The target is a GIY-YIG nuclease family protein.

Target sequence: MSLLYHPSTIRVRKIILSNWSLLQARTEVAKIFSRPPLIAYKRDTNIRDMLVRSKLRQPATRTPGTTPCNQEKCKTCPFICTNVSIKGPKSKMNITKQFNCQTYNIVYVIHCTKCAKLYIGETGRTLDTRFKEHLADIKHHRDKPVANHFNQAGHSIHNIRVKGLWLLFTDNASDRKDMESHLIDKLGSRRPGGINENYCFTVLSS

Starting minibinder sequence: SPDLETFQQALALLQAIYADAPNDMVVARTLIKILSEIIDVAEDALRAGAEDSSRINIVASRMFDLKNKNEERLAELERQQ

Co-folded model of the target and the binder:
């Protein structure tokens, strides 16, 4: 009787196992187990999937964070923040993925250079397309969180910076919104410490 | 799902190892390497349409956080030498 191996489980076990003796020599937690304590499933016999996966891994130039797209007349480029560190009221986060103005299907952050408050949002479109909507909201004094913040006294459009936080690989709005909520909670970007509106799920009496 | 369970178990194990060896540069380097490679596996699973994709994205974010903590720890320990 054979077990069904899942490809992710096989790969994760191999990664940890190839380093296990080093971890055992240096940590009490790893010494307890002769092998990594992970559930094993029977391997899929489709070798072709493994080879294709390897070929899709191209060497990446190391430029984490967000860079201007440098397209002529891009209105978003002047607002790009290239800093790979972001600090909110609740925690700090480093950005390890690559973005530019044309990256889509992301979670992004707007940072106020005047008061350090954050707004975290998501978009299935490009960063540029979504960010220009924020600029238009500010210009037209719309009743929106970002516009309300940057139209208040002592603030201006010169205080706006934007960058990517998380890149999603599938265009799934539920996944984007869940990640947005997760990062809002992690960094603490809800009012009063940030710019995001407070939305509490309230159980209504029947 | 098997993907979500795998990534959750791996994260829990690596978090325990991280907590157990706060002053060991070799462990910090090793965890950075392991986390980078496992994050790649998680991204491949997401591209392949893995079940529980929302929760897998969140676990991947937490693995990035642990990787960053190890990078900060390594930098601090190197500065002390």
């Amino acid at each position: 009787m054979s077990l069904l191996y899942h490809p992710s489980t096989i790969r994760v076990r191999k990664i940890i196992l190839s380093n296990w003796s080093l971890l055992q020599a240096r940590t009490e937690v790893a010494k307890i187990f002769s092998r990594p304590p992970l559930i094993a499933y029977k391997r899929d016999t489709n070798i072709r999937d493994m080879l294709v996966r390897s070929k899709l891994r191209q060497p990446a130039t190391r430029t984490p964070g967000t860079t201007p797209c440098n397209q002529e007349k891009c209105k978003t480029c002047p607002f790009i923040c290239t800093n790979v560190s972001i600090k909110g009221p609740k925690s700090k986060m480093n950005i390890t993925k690559q973005f530019n103005c044309q990256t889509y299907n992301i979670v992004y952050v707007i940072h106020c250079t005047k008061c350090a408050k954050l707004y975290i949002g998501e978009t299935g479109r490009t960063l540029d397309t979504r960010f220009k909507e924020h600029l238009a909201d500010i210009k037209h004094h719309r009743d929106k969180p970002v516009a309300n913040h940057f139209n208040q006294a002592g603030h201006s459009i010169h205080n706006i910076r934007v960058k990517g936080l998380w890149l999603l690989f599938t265009d799934n709005a539920s996944d984007r919104k869940d990640m947005e909520s997760h990062l809002i909670d992690k960094l603490g970007s809800r009012r009063p410490g940030g710019i995001n509106e407070n939305y509490c799920f309230t159980v209504l009496s029947s | 799902s098997p993907d979500l369970e795998t990534f959750q178990q791996a994260l829990a194990l690596l978090q325990a190892i991280y907590a157990d060896a706060p002053n060991d540069m070799v462990v910090a380097r090793t965890l950075i390497k392991i986390l980078s490679e496992i994050i790649d596996v998680a991204e491949d699973a997401l591209r392949a349409g893995a079940e529980d994709s929302s929760r897998i994205n969140i676990v991947a974010s937490r693995m990035f956080d642990l990787k960053n903590k190890n990078e900060e720890r390594l930098a601090e320990l190197e500065r002390q030498q």

All structures and binding outcomes described here are computed predictions, and none comes from an experiment.

## Round 1: Val27 to Gly

Swapping Val27 to Gly in the binder's second helix is predicted to impair binding. Valine rests against target Arg26 and Thr27, whereas glycine, with no side chain, only grazes Arg26. Nearby binder residues gain contact with target Leu23 but lose it with Leu22. The lost packing and glycine's low helix propensity are both plausible causes. The starting design remains the parent sequence.

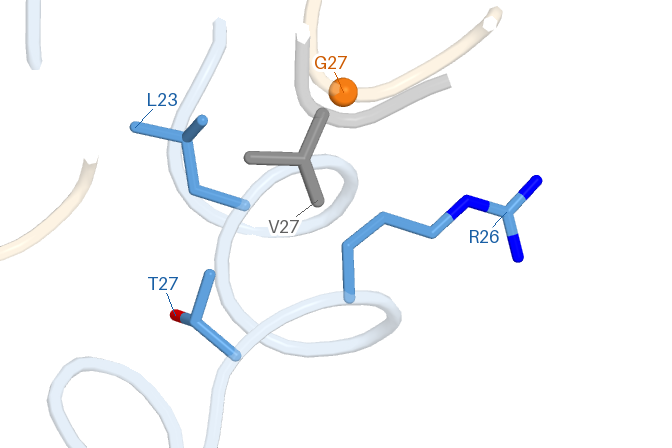
Val27 to Gly beside target Leu23, Arg26 and Thr27, with the old side chain in gray, the new in orange and the target residues in blue. These views use one predicted model apiece and draw its polar contacts as dashes; a bond that most other predictions lack is treated as absent in the text.

## Round 2: Ala21 to Ser

Ala21 to Ser, in the loop after the binder's first helix, leaves predicted binding about the same. Alanine only brushes target Arg26 and Thr27, and serine brushes Thr27 without finding a hydrogen bond partner on the target. The swap is not kept.

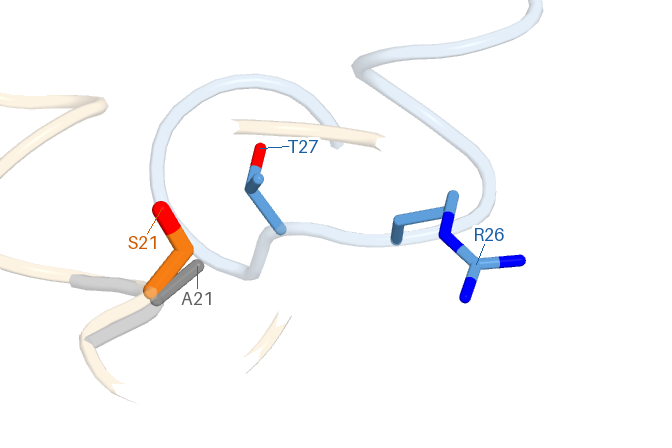
Ala21 to Ser near target Arg26 and Thr27.

## Round 3: Asn68 to Leu

With Asn68 to Leu in the third helix, the binder is about as likely to bind, by the model. Leucine still lies against target Asn94 but cannot make asparagine's hydrogen bond to its backbone, which suggests that this bond is dispensable. The parent sequence retains Asn68.

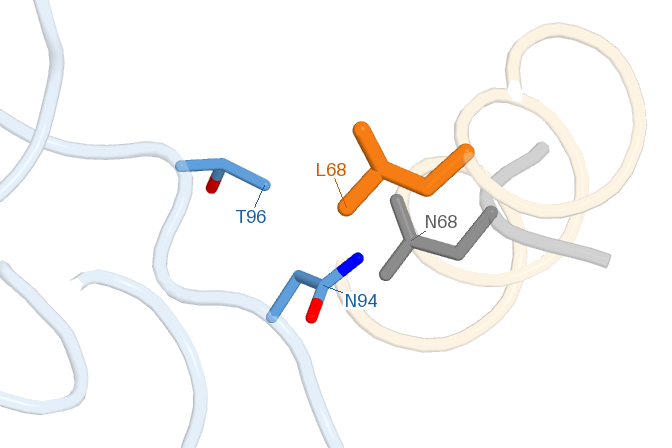
Asn68 to Leu with target Asn94 and Thr96.

## Round 4: Thr30 to His

Changing Thr30 to His in the second helix has no appreciable effect on predicted binding. Threonine sits against target Asn19, Leu22 and Leu23, while the bulkier histidine holds only Leu22. The contacts do not explain why this loss is tolerated. Thr30 stays.

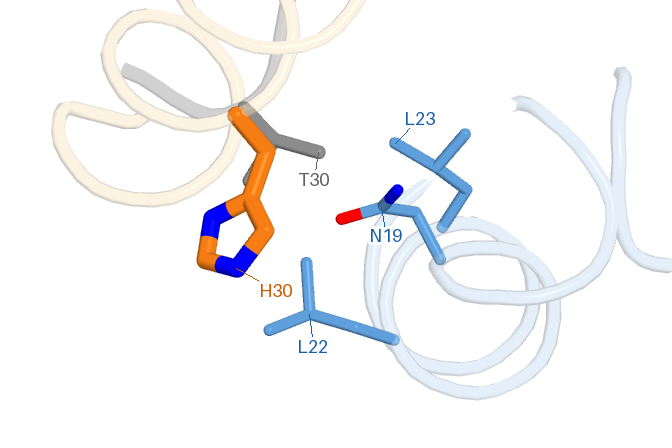
Thr30 to His facing target Asn19, Leu22 and Leu23.

## Round 5: Val26 to Arg

A binder carrying Val26 to Arg in the second helix is predicted to bind about as tightly as the parent sequence. Valine touches target Leu22 and Arg26. The new arginine keeps only the contact with target Arg26 and brings like charges together, a repulsion that its flexibility and the surrounding water may soften. The swap is dropped.

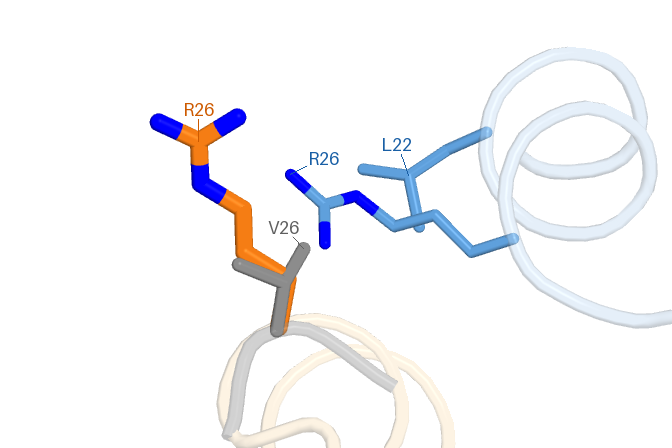
Binder Val26 to Arg beside target Leu22 and Arg26.

## Round 6: Ile38 to Leu and Ile58 to Gln

Together, Ile38 to Leu in the second helix and Ile58 to Gln in the third make little difference to predicted binding. Leucine stays on the hydrophobic patch at target Val12 and Ile15 but no longer reaches Ile16. The polar glutamine gives up isoleucine's contact with target His182, and binder Ser54 loses its hydrogen bond to target Asp178. The interface appears to absorb these losses, and neither swap is kept.

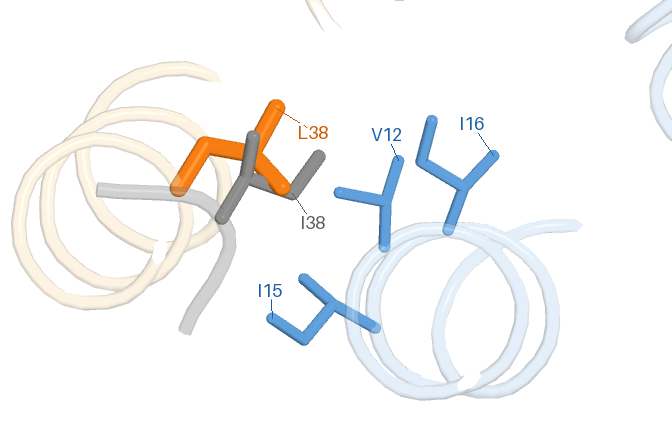
Ile38 to Leu against target Val12, Ile15 and Ile16.

## Round 7: Phe64 to Met

Phe64 to Met, in the third helix, is predicted neither to boost nor to diminish binding. The aromatic ring lies against target Thr96, Lys97 and Trp166, whereas methionine meets only Thr96. The ring's broader packing therefore seems to contribute little. The parent sequence is unchanged.

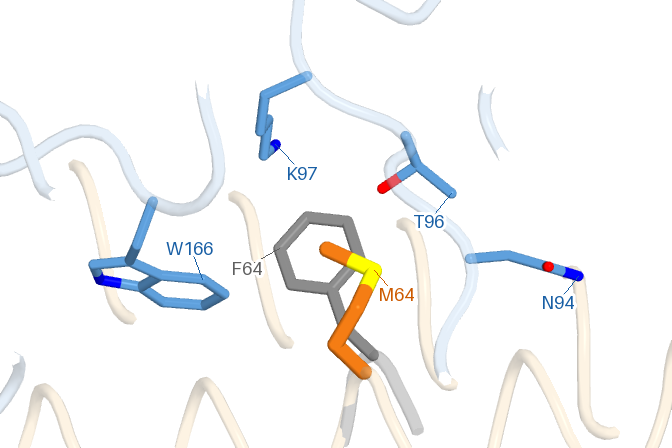
Phe64 to Met among target Asn94, Thr96, Lys97 and Trp166.

## Round 8: Glu37 to Val and Asp65 to Asn

Combining Glu37 to Val in the second helix with Asp65 to Asn in the third makes the design far less likely to bind, by the model. In the parent sequence, Glu37 leans on target Ile15 and Asp65 forms a salt bridge with target Lys186. The variant cannot be placed reliably on the target, so its contacts are unknown. Neutral asparagine cannot form that salt bridge, and valine suits a helix less well than glutamate, but the two effects cannot be separated. Both swaps are discarded.

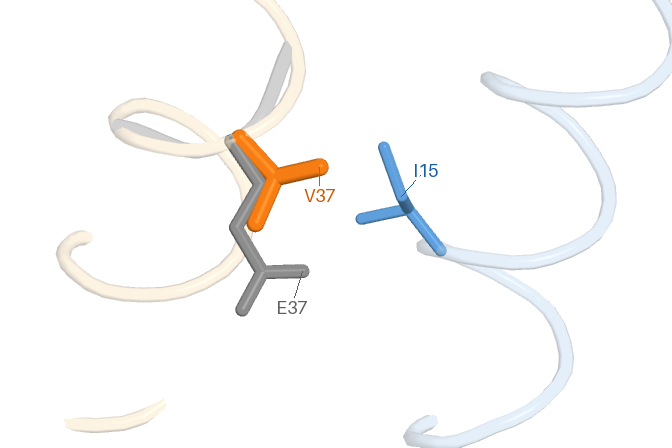
Glu37 to Val near target Ile15, with the variant superimposed on the earlier design's pose.

## Round 9: Phe64 to Asp

Phe64 to Asp, in the third helix, is predicted to improve binding. Aspartate keeps contact with target Thr96 and Trp166 and adds a hydrogen bond to Thr96, although it no longer rests on Lys97. Meanwhile, target Trp166 loses its hydrogen bond with binder Asn57 and its packing with binder Ala60. Since methionine at position 64 changes little, the gain probably reflects a polar partner for the threonine more than removal of the ring. This variant becomes the parent sequence.

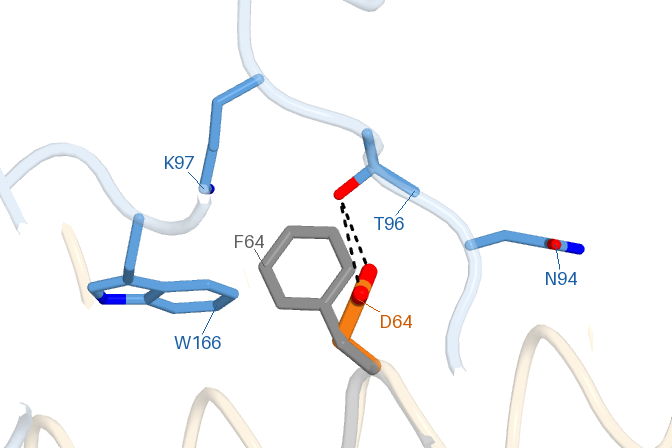
Phe64 to Asp among target Asn94, Thr96, Lys97 and Trp166.

## Round 10: Ile39 to Val and Asn57 to Leu

With Ile39 to Val in the second helix and Asn57 to Leu in the third, the binder is predicted to bind more weakly. Binder Ile39 only skims target Lys97, and Asn57 lightly touches target Trp166, Leu168, Asp175 and Met179. Neither replacement holds a lasting contact, and binder Ser54 and Ser61 lose their packing against target Asp175 and Met179, respectively. The third helix may seat less well, though either swap could be responsible. Neither is carried forward.

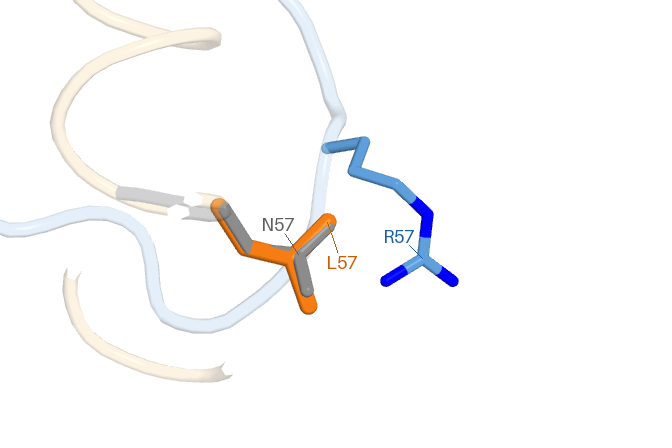
Binder Asn57 to Leu with target Arg57, showing the old binder superimposed on the new pose.

## Round 11: Asp3 to Glu

Predicted binding holds steady after Asp3 to Glu in the first helix. In the current parent sequence, aspartate hydrogen bonds to target Ser8. The longer glutamate bonds to both His6 and Ser8 and lies against them, but these added contacts near the binder's tip bring no evident benefit. Asp3 is retained.

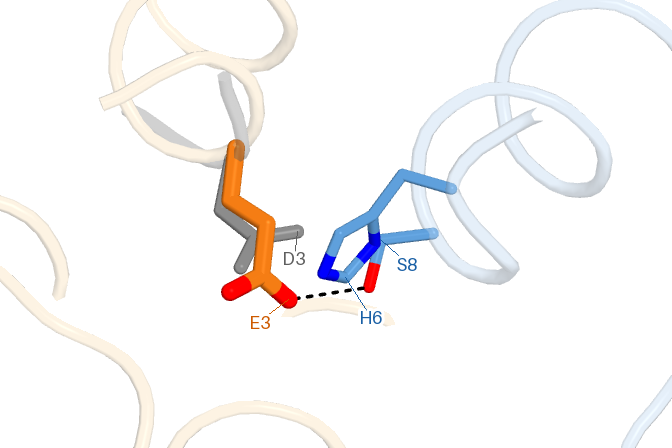
Asp3 to Glu beside target His6 and Ser8.

## Round 12: Pro2 to Leu and Asn68 to Ser

The pairing of Pro2 to Leu in the first helix with Asn68 to Ser in the third is predicted to boost binding. Leucine touches target His6 and Tyr41, as proline does. Serine's hydroxyl forms a hydrogen bond with target Asn94, where the parent's asparagine now only packs. Binder Asn57 and Ala60 also recover their hydrogen bond and packing with target Trp166. The contact changes cluster on the third helix, but neither swap is tested alone, so the gain belongs to the pair. Both enter the parent sequence.

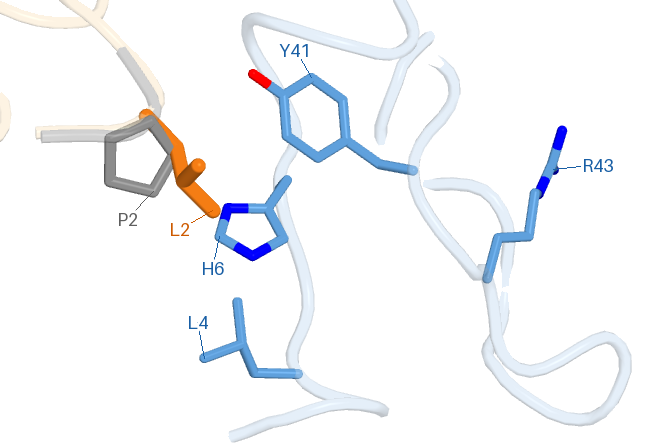
Pro2 to Leu near target Leu4, His6, Tyr41 and Arg43.

## Round 13: Ser61 to Asp

After Ser61 to Asp in the third helix, the binder is predicted to bind more tightly. Serine contacts only target Trp166. Aspartate lies against Trp166, Met179 and His182, hydrogen bonds to His182 and forms a salt bridge with Lys186. A short acidic side chain seems well matched to this histidine and lysine, enough to outweigh binder Asp64's lost contact with target Trp166. Asp61 joins the parent sequence.

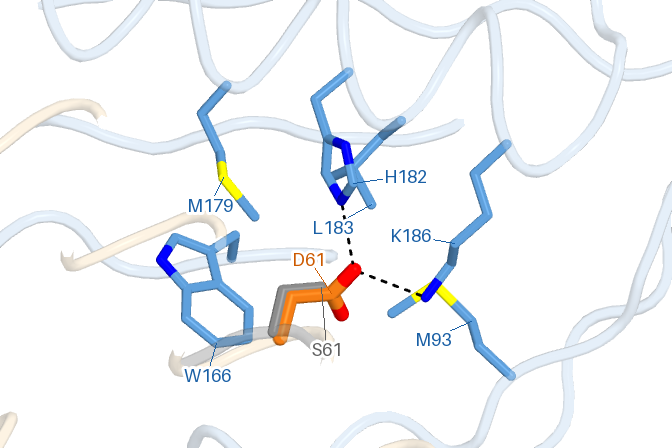
Ser61 to Asp with target Trp166, Met179, His182 and Lys186.

## Round 14: Gln9 to Pro

Gln9 to Pro, in the first helix, leaves the design about as likely to bind, by the model. Glutamine rests on target Ile39 and hydrogen bonds to its backbone, while proline only grazes Leu38. Proline usually strains a helix, but new packing of binder Leu2 on target Leu3 and binder Leu13 on target Leu38 may compensate. The swap is not adopted.

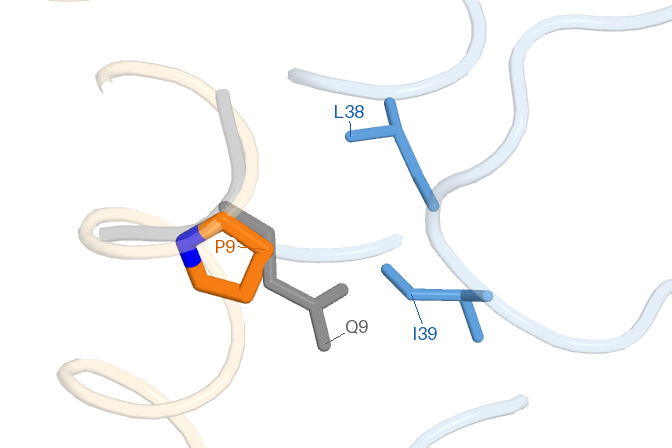
Gln9 to Pro beside target Leu38 and Ile39.

## Round 15: Leu2 to Gln

No clear change in binding is predicted for Leu2 to Gln in the first helix. Both side chains lie against target His6, which suggests that this contact does not require a hydrophobic residue. Leu2 remains in the parent sequence.

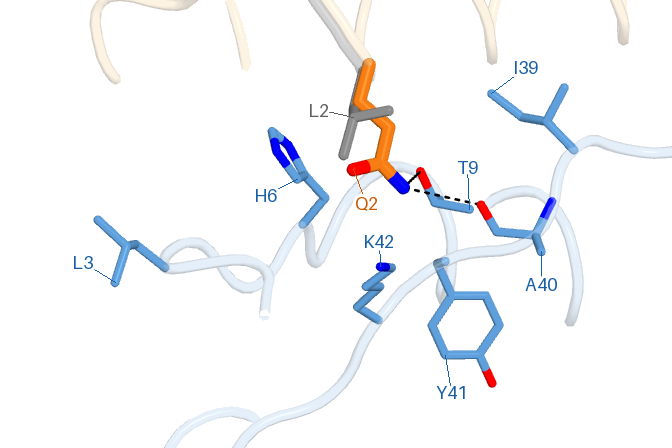
Leu2 to Gln with nearby target residues including Leu3, His6, Ile39 and Tyr41.

## Round 16: Leu2 to Met and Gln9 to Met

With Leu2 to Met and Gln9 to Met, both in the first helix, the binder is predicted to bind about as tightly as before. Met2 keeps the contact with target His6 and extends to Leu4 and Ile39. Met9 covers target Leu38 and Ile39 but lacks glutamine's hydrogen bond to the Ile39 backbone. The extra packing may offset the lost bond, or neither may matter much. The parent sequence stands.

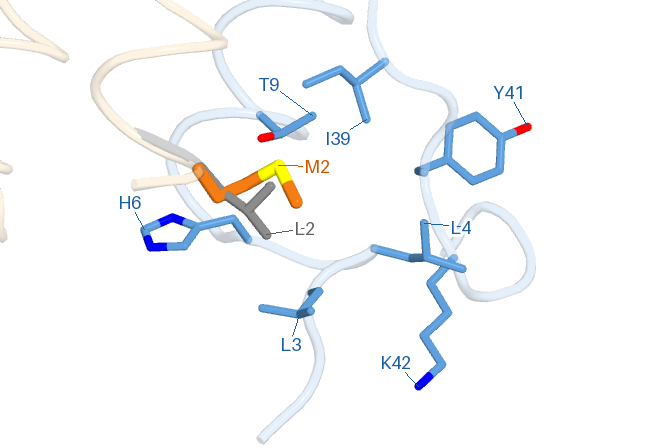
Leu2 to Met with nearby target residues including Leu4, His6, Ile39 and Tyr41.

## The final design

The best design is the one from round 13, which carries Pro2 to Leu, Ser61 to Asp, Phe64 to Asp and Asn68 to Ser. It is predicted to bind far more tightly than the starting design, and its interface is modelled with confidence.

Final sequence: SLDLETFQQALALLQAIYADAPNDMVVARTLIKILSEIIDVAEDALRAGAEDSSRINIVADRMDDLKSKNEERLAELERQQ

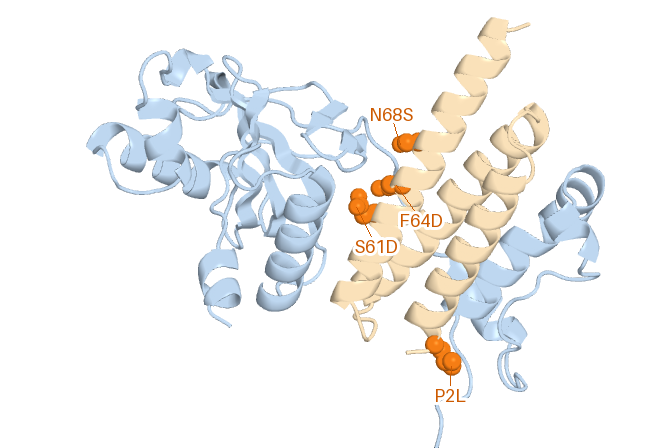
The final complex, with the target in pale blue, the binder in pale orange and the side chains that differ from the start as orange spheres.

## What this target wants from a binder

The predictions favor short acidic and polar side chains on the binder's third helix. The clearest evidence is for Asp61, facing target His182 and Lys186, and Asp64, facing target Thr96, since each improves predicted binding as a single swap. Binder Asp65 and Glu72 form further salt bridges with target Lys186 and Lys92. Ser68, which hydrogen bonds to target Asn94, is supported only in combination with binder Leu2.

On the first two helices, the favored design keeps a largely hydrophobic face. Binder Phe7, Leu13, Ile17, Ile34 and Ile38 cover target Val12, Ile15, Ile16, Trp20 and Leu23, although most of these binder positions are untested. Binder position 27 appears to need a side chain, such as valine, against target Arg26 and Thr27. Positions 2, 3, 9, 21, 26 and 30 tolerate substitution, and extra contacts near the binder's N terminus do not by themselves boost predicted binding.

The predictions argue against glycine at binder position 27, against Ile39 to Val combined with Asn57 to Leu, and most strongly against Glu37 to Val combined with Asp65 to Asn.